# Side-chain replacements in an antibody Fv against a YlxP-like protein

The target is a bacterial YlxP-like protein.

Target sequence: MKNNTCIIGSLVFEIEIPDAFSLKEKRRVLNSLKTKIKNKFNVSISEIGEKDIWNRSVLAVVTVSDSRNFVDEILQKVVNFFENFAYINILSIREEIL

Starting Fv, with each chain numbered sequentially: VH: QVQLQQSRAELARPGASVKMSCKASGYTFTDRAYQWVKQRPGQALEWIGYINAKYGTTKNNQKFKDKATLTADKSSSTAYMQLSSLTSDDSAVYYCARFGLLNDYWGQGTTLTVSS VL: DIVLTQSPAILSVTPGDSVSLSCRASQSVDEFLHWYQQRSHESPRLLITYASKLVSGIPSRFSGNGSGTDFTLNINSVETEDFGMYFCQQEIFVPLTFGGGTKLEIK

Predicted structure:
């Protein structure tokens, strides 16, 4: 009987979008961010909070692998991507590896 | 209406520091971020960084990380940029502008001349 | 850093001509590409946001198109006040970067 290793990594970002003037502008920024993240990394990403506040958001990112090192690497690359995305400022990051 | 008024031209010696201001009016200062841009004569614009006026957080061009320090004063509705360890390469016009998705407001520029 | 390459560097035209200015990004910037005009001794003035959105108060003879890496600013029937420098800027990744500019000058 073979045990299957399942490592789940997650990030929860609290962010601001300093110059969004409407929910439409917020969605444009978030859609670009989500699309680039999904295209570049094997992750799932969703807005999980502050959906009706046009200059704030809470985003969750989740990845899965059989390798703890691979999960750690992906999470770090996602954090770096968020740090370099011009339209957002990160207010907090919570990381969990299960 | 909406205005960004920058401080007057500066003349400085090499090795000195200067602090430029960018005073916002016609809207709530803390609802916006403010970016700073350098332009030497006949050259392209160079982005220095921006500051979030509400939280004081910054994003900076690595090229300027030891040169420029960005701050904001909520009580005076003013963003500041301090340039340190000045050299002749720092002689330029410096603009402040709102960092924005749809609205573009630029200050008039502050000319810095660094000479012996 | 994302490099923005503008061409041509100089564009000599007669008022009434229609022209296109090119901006090419070294990697995708989606639609986060902006066009500025800068007349001599003036601050930059935003013309086009998000590749194609005309800014309020800018004449309709200006238009923009493109996405990803290739962008164009169009000026239909150039007027005398249009002569000056034109810059593109990407606003998706730090550091924000500007193109080297296209000078629009009278022939």
């Amino acid at each position: 009987m073979k045990n299957n290793t399942c490592i789940i990594g997650s990030l929860v970002f609290e962010i601001e979008i300093p110059d969004a003037f409407s929910l439409k502008e917020k969605r444009r920024v978030l859609n670009s961010l989500k699309t680039k993240i999904k295209n570049k990394f094997n992750v799932s990403i969703s807005e999980i909070g502050e959906k009706d506040i046009w200059n704030r958001s809470v985003l969750a990112v989740v990845t899965v692998s059989d390798s703890r090192n691979f999960v750690d690497e992906i999470l770090q690359k996602v954090v770096n991507f968020f740090e370099n995305f011009a339209y957002i400022n990160i207010l907090s990051i919570r990381e969990e590896i299960l | 209406q909406v205005q960004l008024q920058q401080s007057r031209a500066e003349l400085a010696r090499p090795g000195a520091s200067v602090k430029m201001s960018c005073k916002a009016s016609g809207y709530t200062f803390t609802d916006r971020a403010y970016q700073w841009v350098k332009q030497r004569p006949g050259q392209a614009l160079e982005w220095i960084g921006y500051i979030n006026a509400k939280y004081g957080t910054t994003k900076n061009n690595q090229k300027f990380k030891d040169k420029a320090t960005l701050t904001a004063d909520k009580s005076s509705s003013t963003a500041y940029m301090q340039l340190s360890s000045l050299t002749s390469d720092d002689s330029a016009v410096y603009y402040c502008a709102r960092f924005g998705l749809l609205n573009d407001y630029w200050g008039q520029g502050t000319t810095l001349t660094v000479s012996s | 850093d994302i490099v923005l390459t503008q061409s041509p560097a100089i564009l000599s035209v007669t008022p009434g001509d229609s022209v296109s200015l090119s901006c090419r990004a070294s990697q995708s910037v989606d639609e986060f590409l902006h066009w500025y005009q800068q007349r001599s001794h003036e601050s930059p003035r935003l013309l086009i946001t998000y590749a194609s959105k005309l800014v309020s108060g800018i004449p309709s003879r200006f238009s923009g198109n493109g996405s990803g890496t290739d962008f164009t600013l169009n000026i239909n029937s150039v007027e005398t006040e249009d002569f000056g420098m034109y810059f593109c800027q990407q606003e998706i990744f730090v550091p924000l970067t500007f193109g080297g500019g296209t000078k629009l000058e009278i022939k």

All structures and binding outcomes below come from prediction, and none has been measured.

## 1. Heavy A33R and light F32M/E91Q

The mutant heavy A33R with light F32M/E91Q is predicted to stabilize the complex relative to the starting design, and becomes the incumbent. In CDR-H1, heavy A33 touches only target P18. Arginine keeps that contact, forms a salt bridge with target D19 and hydrogen-bonds to the backbone of target A86.

Light M32 retains the phenylalanine's contact with target Y87 but not those with R28 and S32, while light Q91 hydrogen-bonds to Y87 as the glutamate did. Heavy Y50 and K59 lose hydrogen bonds around target F85, I88 and N89. The arginine is a plausible source of the gain, though this mutant cannot separate the three replacements.

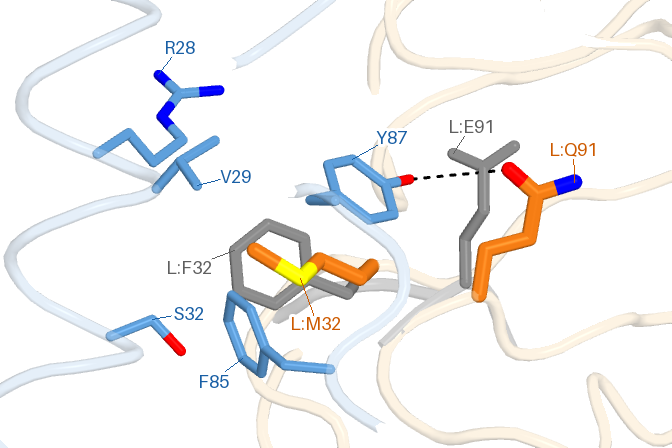
Light F32M/E91Q beside target R28, S32 and Y87, with old side chains in gray, new ones in orange and target residues in blue. Each close-up shows one of several predicted models, with close polar atoms joined by dashes; the text follows the consensus of the predictions, so the two can differ.

## 2. Heavy R33N

On its own, heavy R33N is predicted to destabilize the complex, so arginine stays. The shorter, neutral asparagine only grazes target P18 and N89, losing the links to D19 and A86. Heavy K59 recovers its backbone hydrogen bonds to target F85 and I88, apparently without making up the difference. The position seems to need length, positive charge or both.

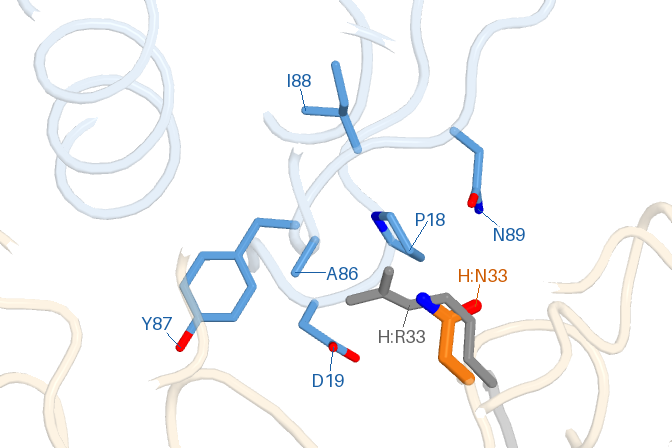
Heavy R33N near target P18, D19, A86 and N89.

## 3. Heavy R33G/F99R/L101P and light D30A

Combining heavy R33G/F99R/L101P with light D30A is predicted to destabilize the complex severely, and the mutant is discarded. It has no reliable modelled arrangement, so only the former contacts can be described. Heavy R33 pairs with target D19, heavy F99 brushes the same residue, and heavy L101 lies against D19 and Y87. Light D30 bonds to target S32 and K36. Removing these side chains while putting proline into CDR-H3 could disturb both contacts and loop shape, but no one replacement can be blamed.

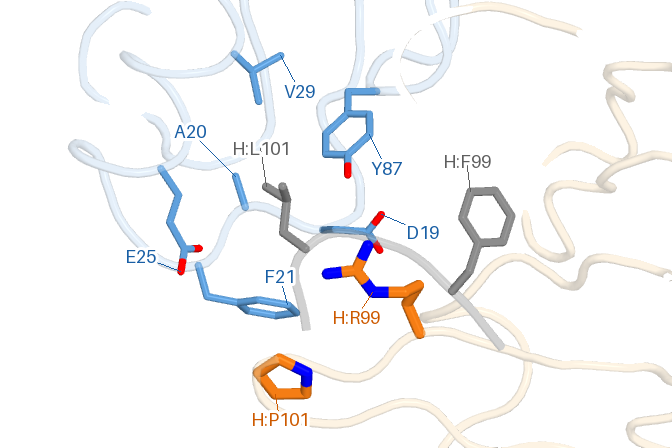
Heavy F99R/L101P laid onto the incumbent's pose, near target D19, E25 and Y87.

## 4. Heavy R33Q/N52Y and light V94R

A large destabilization is predicted for heavy R33Q/N52Y with light V94R, leaving the incumbent in place. Here too the placement of the Fv is uncertain. Glutamine cannot reproduce the salt bridge from heavy R33 to target D19. Heavy N52, at the fringe of target E16, P18 and N89, becomes much bulkier, as does light V94, whose backbone pairs with that of target N84. Lost charge and crowding are both possible causes.

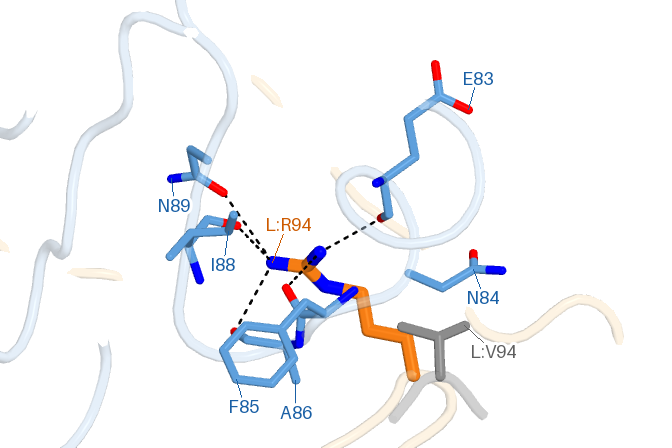
Light V94R beside target N84, F85 and A86.

## 5. Heavy Y55R and light K53E

Heavy Y55R with light K53E is predicted to stabilize the complex, and both replacements carry forward. In CDR-H2, arginine preserves the tyrosine's contacts with target E16 and L91 and adds a salt bridge to E16, although it lies near the like-charged target R56. Neighboring heavy K54 also pairs with E16. In CDR-L2, light K53 faces another positive residue, target R28, and glutamate turns this repulsion into a salt bridge. Better charge matching probably explains the gain, with each replacement's share unknown.

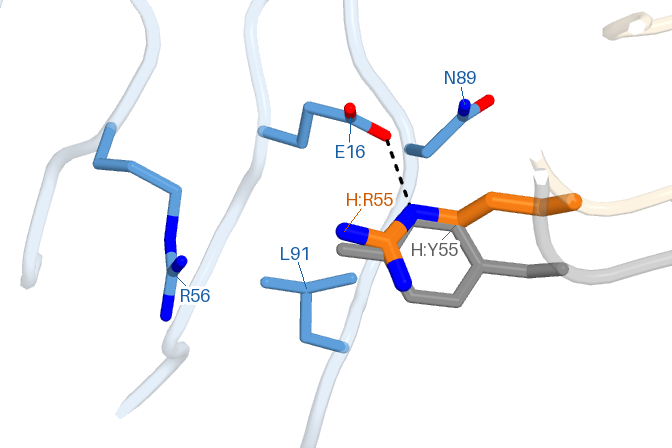
Heavy Y55R among target E16, R56 and L91.

## 6. Heavy R32I

The complex is predicted to be destabilized by heavy R32I, which is not kept. Heavy R32 rests against target F21, whereas isoleucine makes no lasting contact with the target. Heavy Y50 also loses its hydrogen bond to the target A86 backbone, though light Q91 settles against Y87. Arginine's long side chain can lie along an aromatic ring, so reach may matter more here than hydrophobicity.

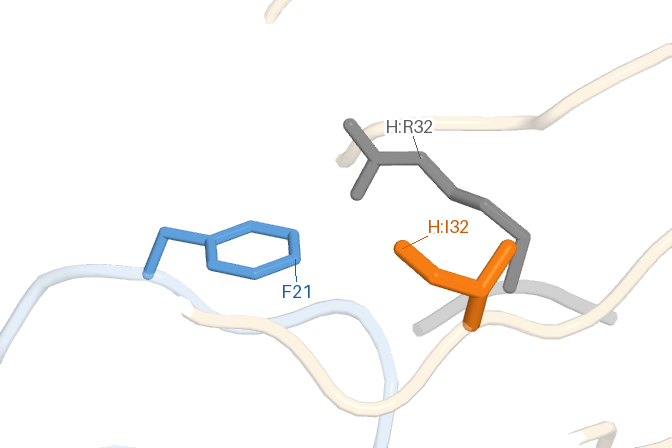
Heavy R32I beside target F21.

## 7. Light M32I/V94H

Light M32I/V94H is predicted to destabilize the complex and is set aside. In the current incumbent, light M32 touches target R28 and Y87, while isoleucine reaches only Y87. Light H94 keeps the backbone hydrogen bond to target N84 and the contact with A86, but fits less closely against N84. The hydrogen bonds from light H34 to target Y87 and from heavy Y50 to target A86 disappear. Either replacement may loosen the fit around this target loop.

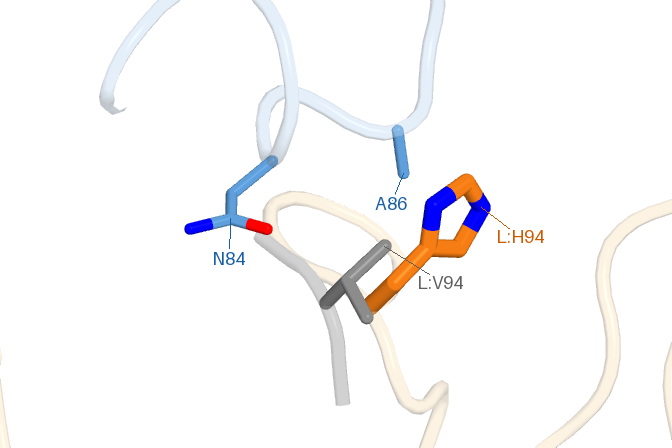
Light V94H next to target N84 and A86.

## 8. Light D30E/Q91H

For light D30E/Q91H the prediction is a less stable complex, so neither replacement is retained. The local contacts do not explain this. Glutamate keeps the aspartate's hydrogen bond to target S32 and salt bridge to K36, and histidine engages target Y87 more closely than glutamine does. The cost may lie elsewhere, since heavy K54 releases target E16, heavy Y50 releases target A86, and the light S28 backbone loses its bond to target K36.

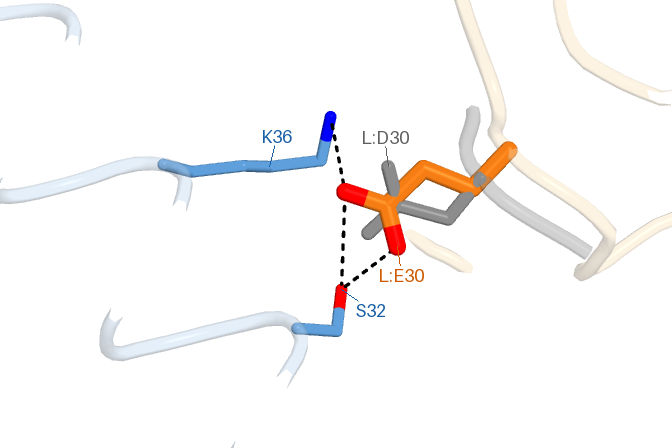
Light D30E beside target S32 and K36.

## 9. Heavy L101I

Heavy L101I is predicted to leave the stability of the complex essentially unchanged, and leucine remains. From CDR-H3, leucine touches target D19, A20, E25 and Y87, while its isomer keeps only Y87. This suggests that hydrophobic contact with Y87 is the more useful part of the position's role.

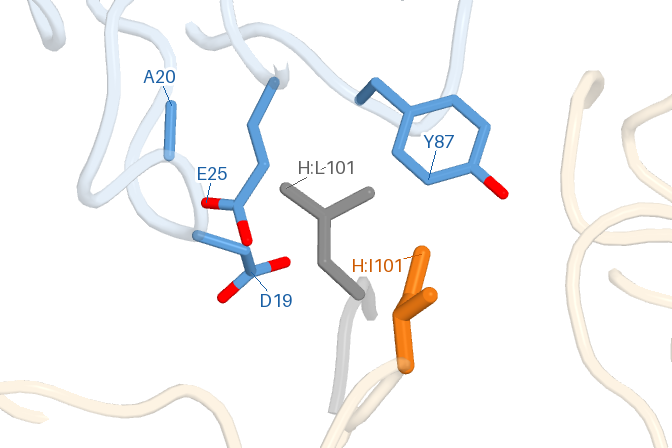
Heavy L101I among target D19, A20, E25 and Y87.

## 10. Heavy R33V

With heavy R33V, the complex is predicted to be destabilized, and the incumbent stands. Valine still touches target P18 but can bond to neither D19 nor the A86 backbone. As with asparagine, heavy K59 regains its bonds to target F85 and I88, and here heavy F99 also meets target Y87. A polar and a nonpolar substitute have now each fallen short, supporting the inference that arginine's charged tip matters.

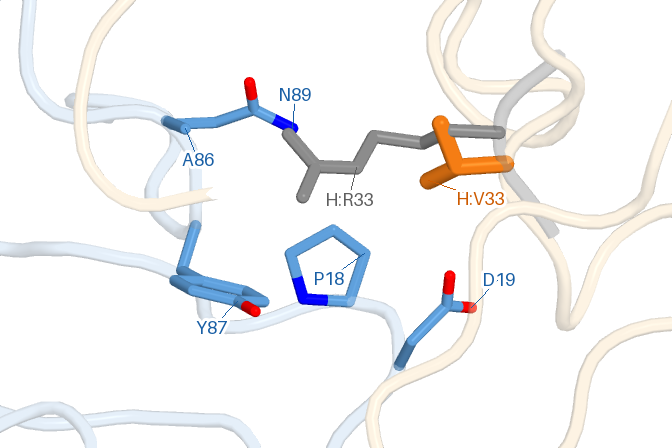
Heavy R33V near target P18, D19 and A86.

## 11. Heavy R55K and light Y50W/F93N

Heavy R55K together with light Y50W/F93N is predicted to destabilize the complex and is dropped. Lysine keeps the charge but scarcely reaches target E16, and the salt bridges from heavy positions 54 and 55 both vanish. Light W50 lies against target R28 as tyrosine does. In CDR-L3, light F93 covers target K36, F81 and F85, whereas the small, polar asparagine only skims N84, F85 and A86. Lost charge pairing and lost hydrophobic contact could each contribute.

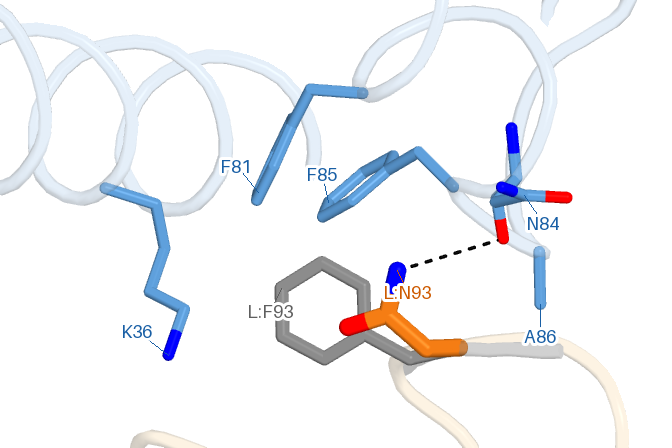
Light F93N facing target K36, F81 and F85.

## 12. Light D30T

Stabilization of the complex is predicted for light D30T, which becomes the incumbent. Threonine gives up the salt bridge to target K36, keeps the hydrogen bond to S32 and fits against S32 and T35 on the target helix. Light Q27 now hydrogen-bonds to K36, and the light Q91 backbone to target Y87, although heavy Y50 and R55 lose contact with target A86 and L91, respectively. A compact side chain with both a hydroxyl and a methyl group seems to suit this spot better than an acid.

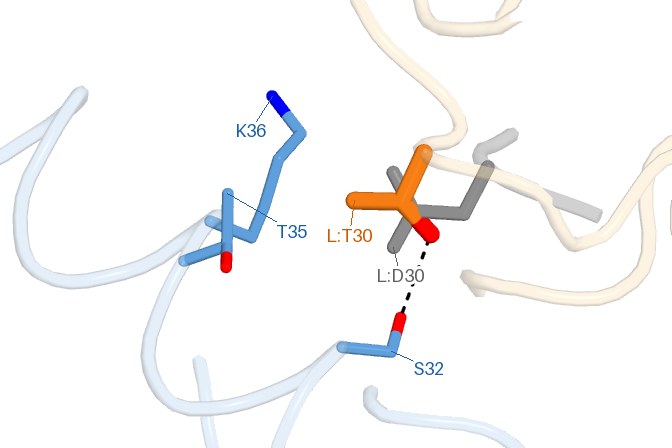
Light D30T beside target S32, T35 and K36.

## 13. Heavy R33Y and light Y50L

The mutant heavy R33Y with light Y50L is predicted to destabilize the complex greatly and is rejected. Heavy Y33 touches target P18 and hydrogen-bonds to N89, but the bonds to D19 and A86 are gone. Light L50 still meets target R28, without the aromatic ring that can stack with an arginine. Losing heavy R33 fits the earlier results, though the light-chain replacement may add to the penalty.

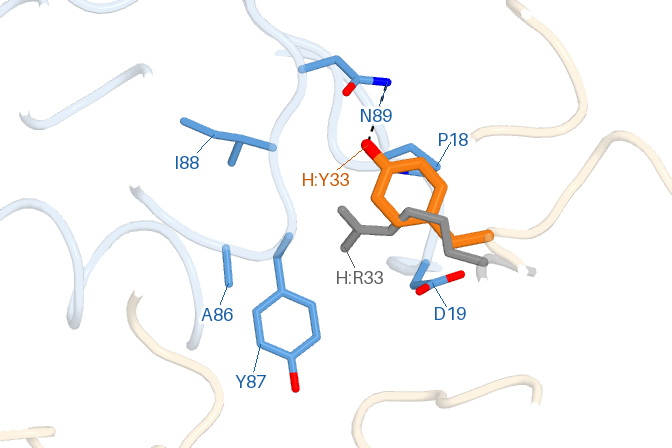
Heavy R33Y near target P18, D19, A86 and N89.

## 14. Light L33F

Light L33F is predicted to stabilize the complex and joins the incumbent. Neither side chain makes a persistent contact with the target, so the contacts offer no explanation. The larger residue might support CDR-L1 from within the domain, but this is conjecture.

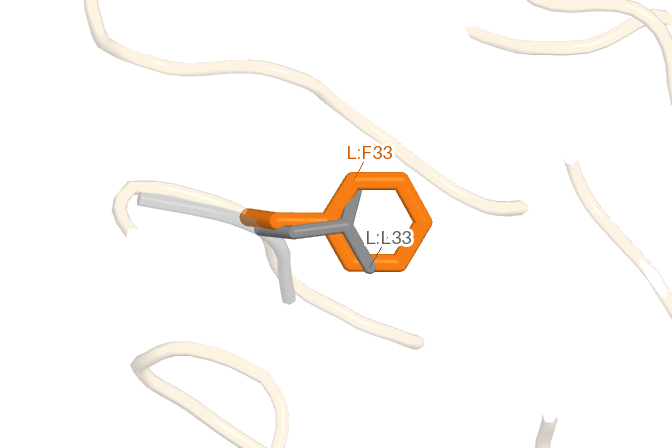
Light L33F, with no target residue close enough to be drawn.

## 15. Heavy A53P/K54R/L102S and light F93L

Together, heavy A53P/K54R/L102S and light F93L are predicted to stabilize the complex, and all four are kept. Heavy K54 by now barely reaches target E16, and arginine restores the salt bridge. Heavy S102 hydrogen-bonds to target E25, where leucine has no stable contact in the incumbent. Heavy position 53 stays clear of the target, though proline may stiffen CDR-H2.

Light L93 gives up target K36 and N84 but, unlike the earlier asparagine, holds F81 and F85. Light H34 also regains its hydrogen bond to target Y87. The gain can be assigned only to the group.

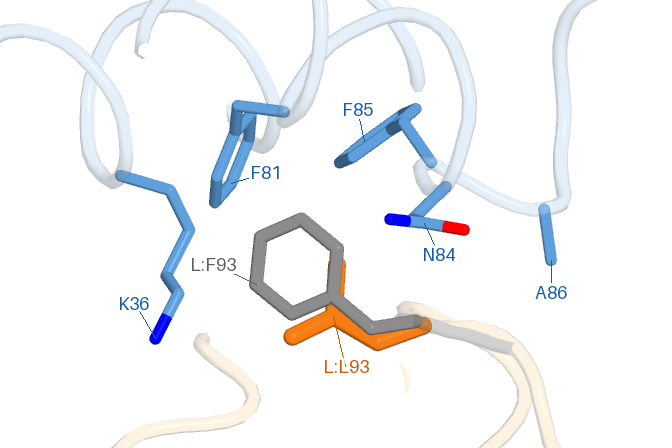
Light F93L facing target K36, F81 and F85.

## 16. Heavy N52Y

No appreciable change in stability is predicted for heavy N52Y, so asparagine is retained. Tyrosine turns glancing contacts with target E16 and P18 into close ones and hydrogen-bonds to E16, but heavy R54 loses its salt bridge to that residue. The two effects may cancel. Tyrosine is thus tolerated in this background, which hints that it was not the main problem in mutant 4.

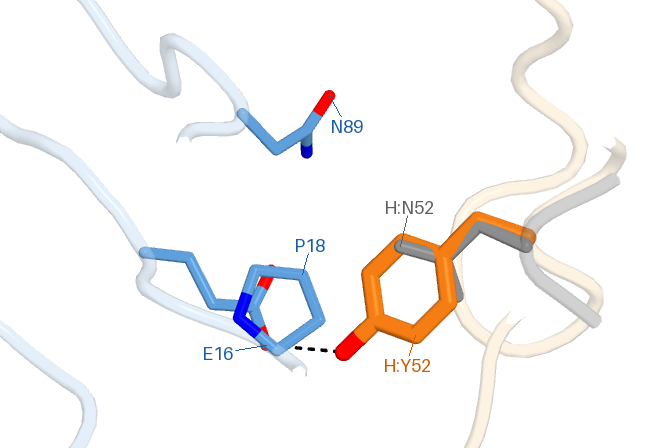
Heavy N52Y beside target E16 and P18.

## 17. Light M32A

Light M32A is predicted neither to stabilize nor to destabilize the complex noticeably, and methionine stays. Alanine loses target V29 and S32 but still touches Y87. Light Y50 appears to compensate, meeting target Y87 and hydrogen-bonding to S32 and the R28 backbone. A large side chain therefore seems dispensable at light position 32.

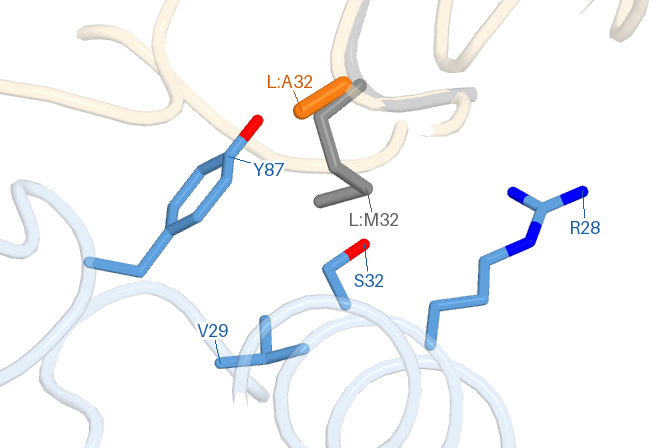
Light M32A among target V29, S32 and Y87.

## The final design

The best design is mutant 15, which carries heavy A33R/A53P/K54R/Y55R/L102S and light D30T/F32M/L33F/K53E/E91Q/F93L. Its interface is modelled with confidence, and its complex is predicted to be far more stable than the starting one.

Final sequence: VH: QVQLQQSRAELARPGASVKMSCKASGYTFTDRRYQWVKQRPGQALEWIGYINPRRGTTKNNQKFKDKATLTADKSSSTAYMQLSSLTSDDSAVYYCARFGLSNDYWGQGTTLTVSS VL: DIVLTQSPAILSVTPGDSVSLSCRASQSVTEMFHWYQQRSHESPRLLITYASELVSGIPSRFSGNGSGTDFTLNINSVETEDFGMYFCQQQILVPLTFGGGTKLEIK

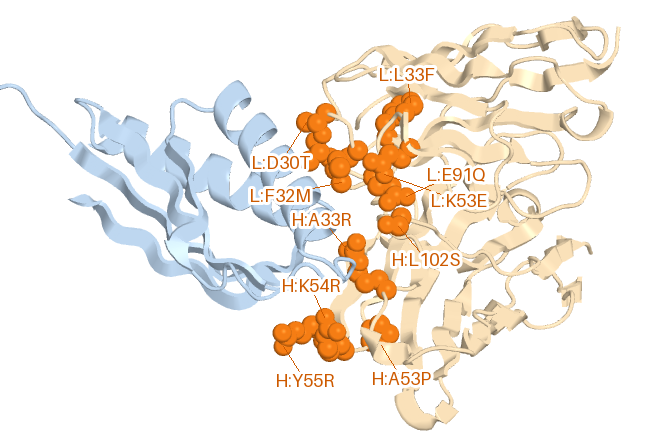
The whole final complex, with the target in pale blue, the Fv in pale orange and side chains that differ from the start as orange spheres.

## What the target wants from a binder

The predictions most clearly favor arginine at heavy position 33, reaching target D19 and the A86 backbone. They also favor arginine at heavy 32, against target F21, and threonine at light 30, against target S32 and T35. Evidence from combined mutants supports arginines at heavy 54 and 55 for target E16, an acid at light 53 for target R28, and a hydroxyl at heavy 102 for target E25.

Around these polar contacts, the models favor a hydrophobic residue at light 93 over target F81 and F85, and leucine or isoleucine at heavy 101 against target Y87. Light I92 and V94 supply backbone pairing with target A86 and N84. Light F33 is favored without touching the target, while heavy 52 and light 32 allow some latitude.

The predictions argue against neutral residues at heavy 33 and isoleucine at heavy 32. Less certainly, they disfavor a positive charge facing target R28, a small polar residue at light 93 and bulky polar residues at light 94. Extra contacts are not enough in themselves, since several mutants gain them only to lose others nearby.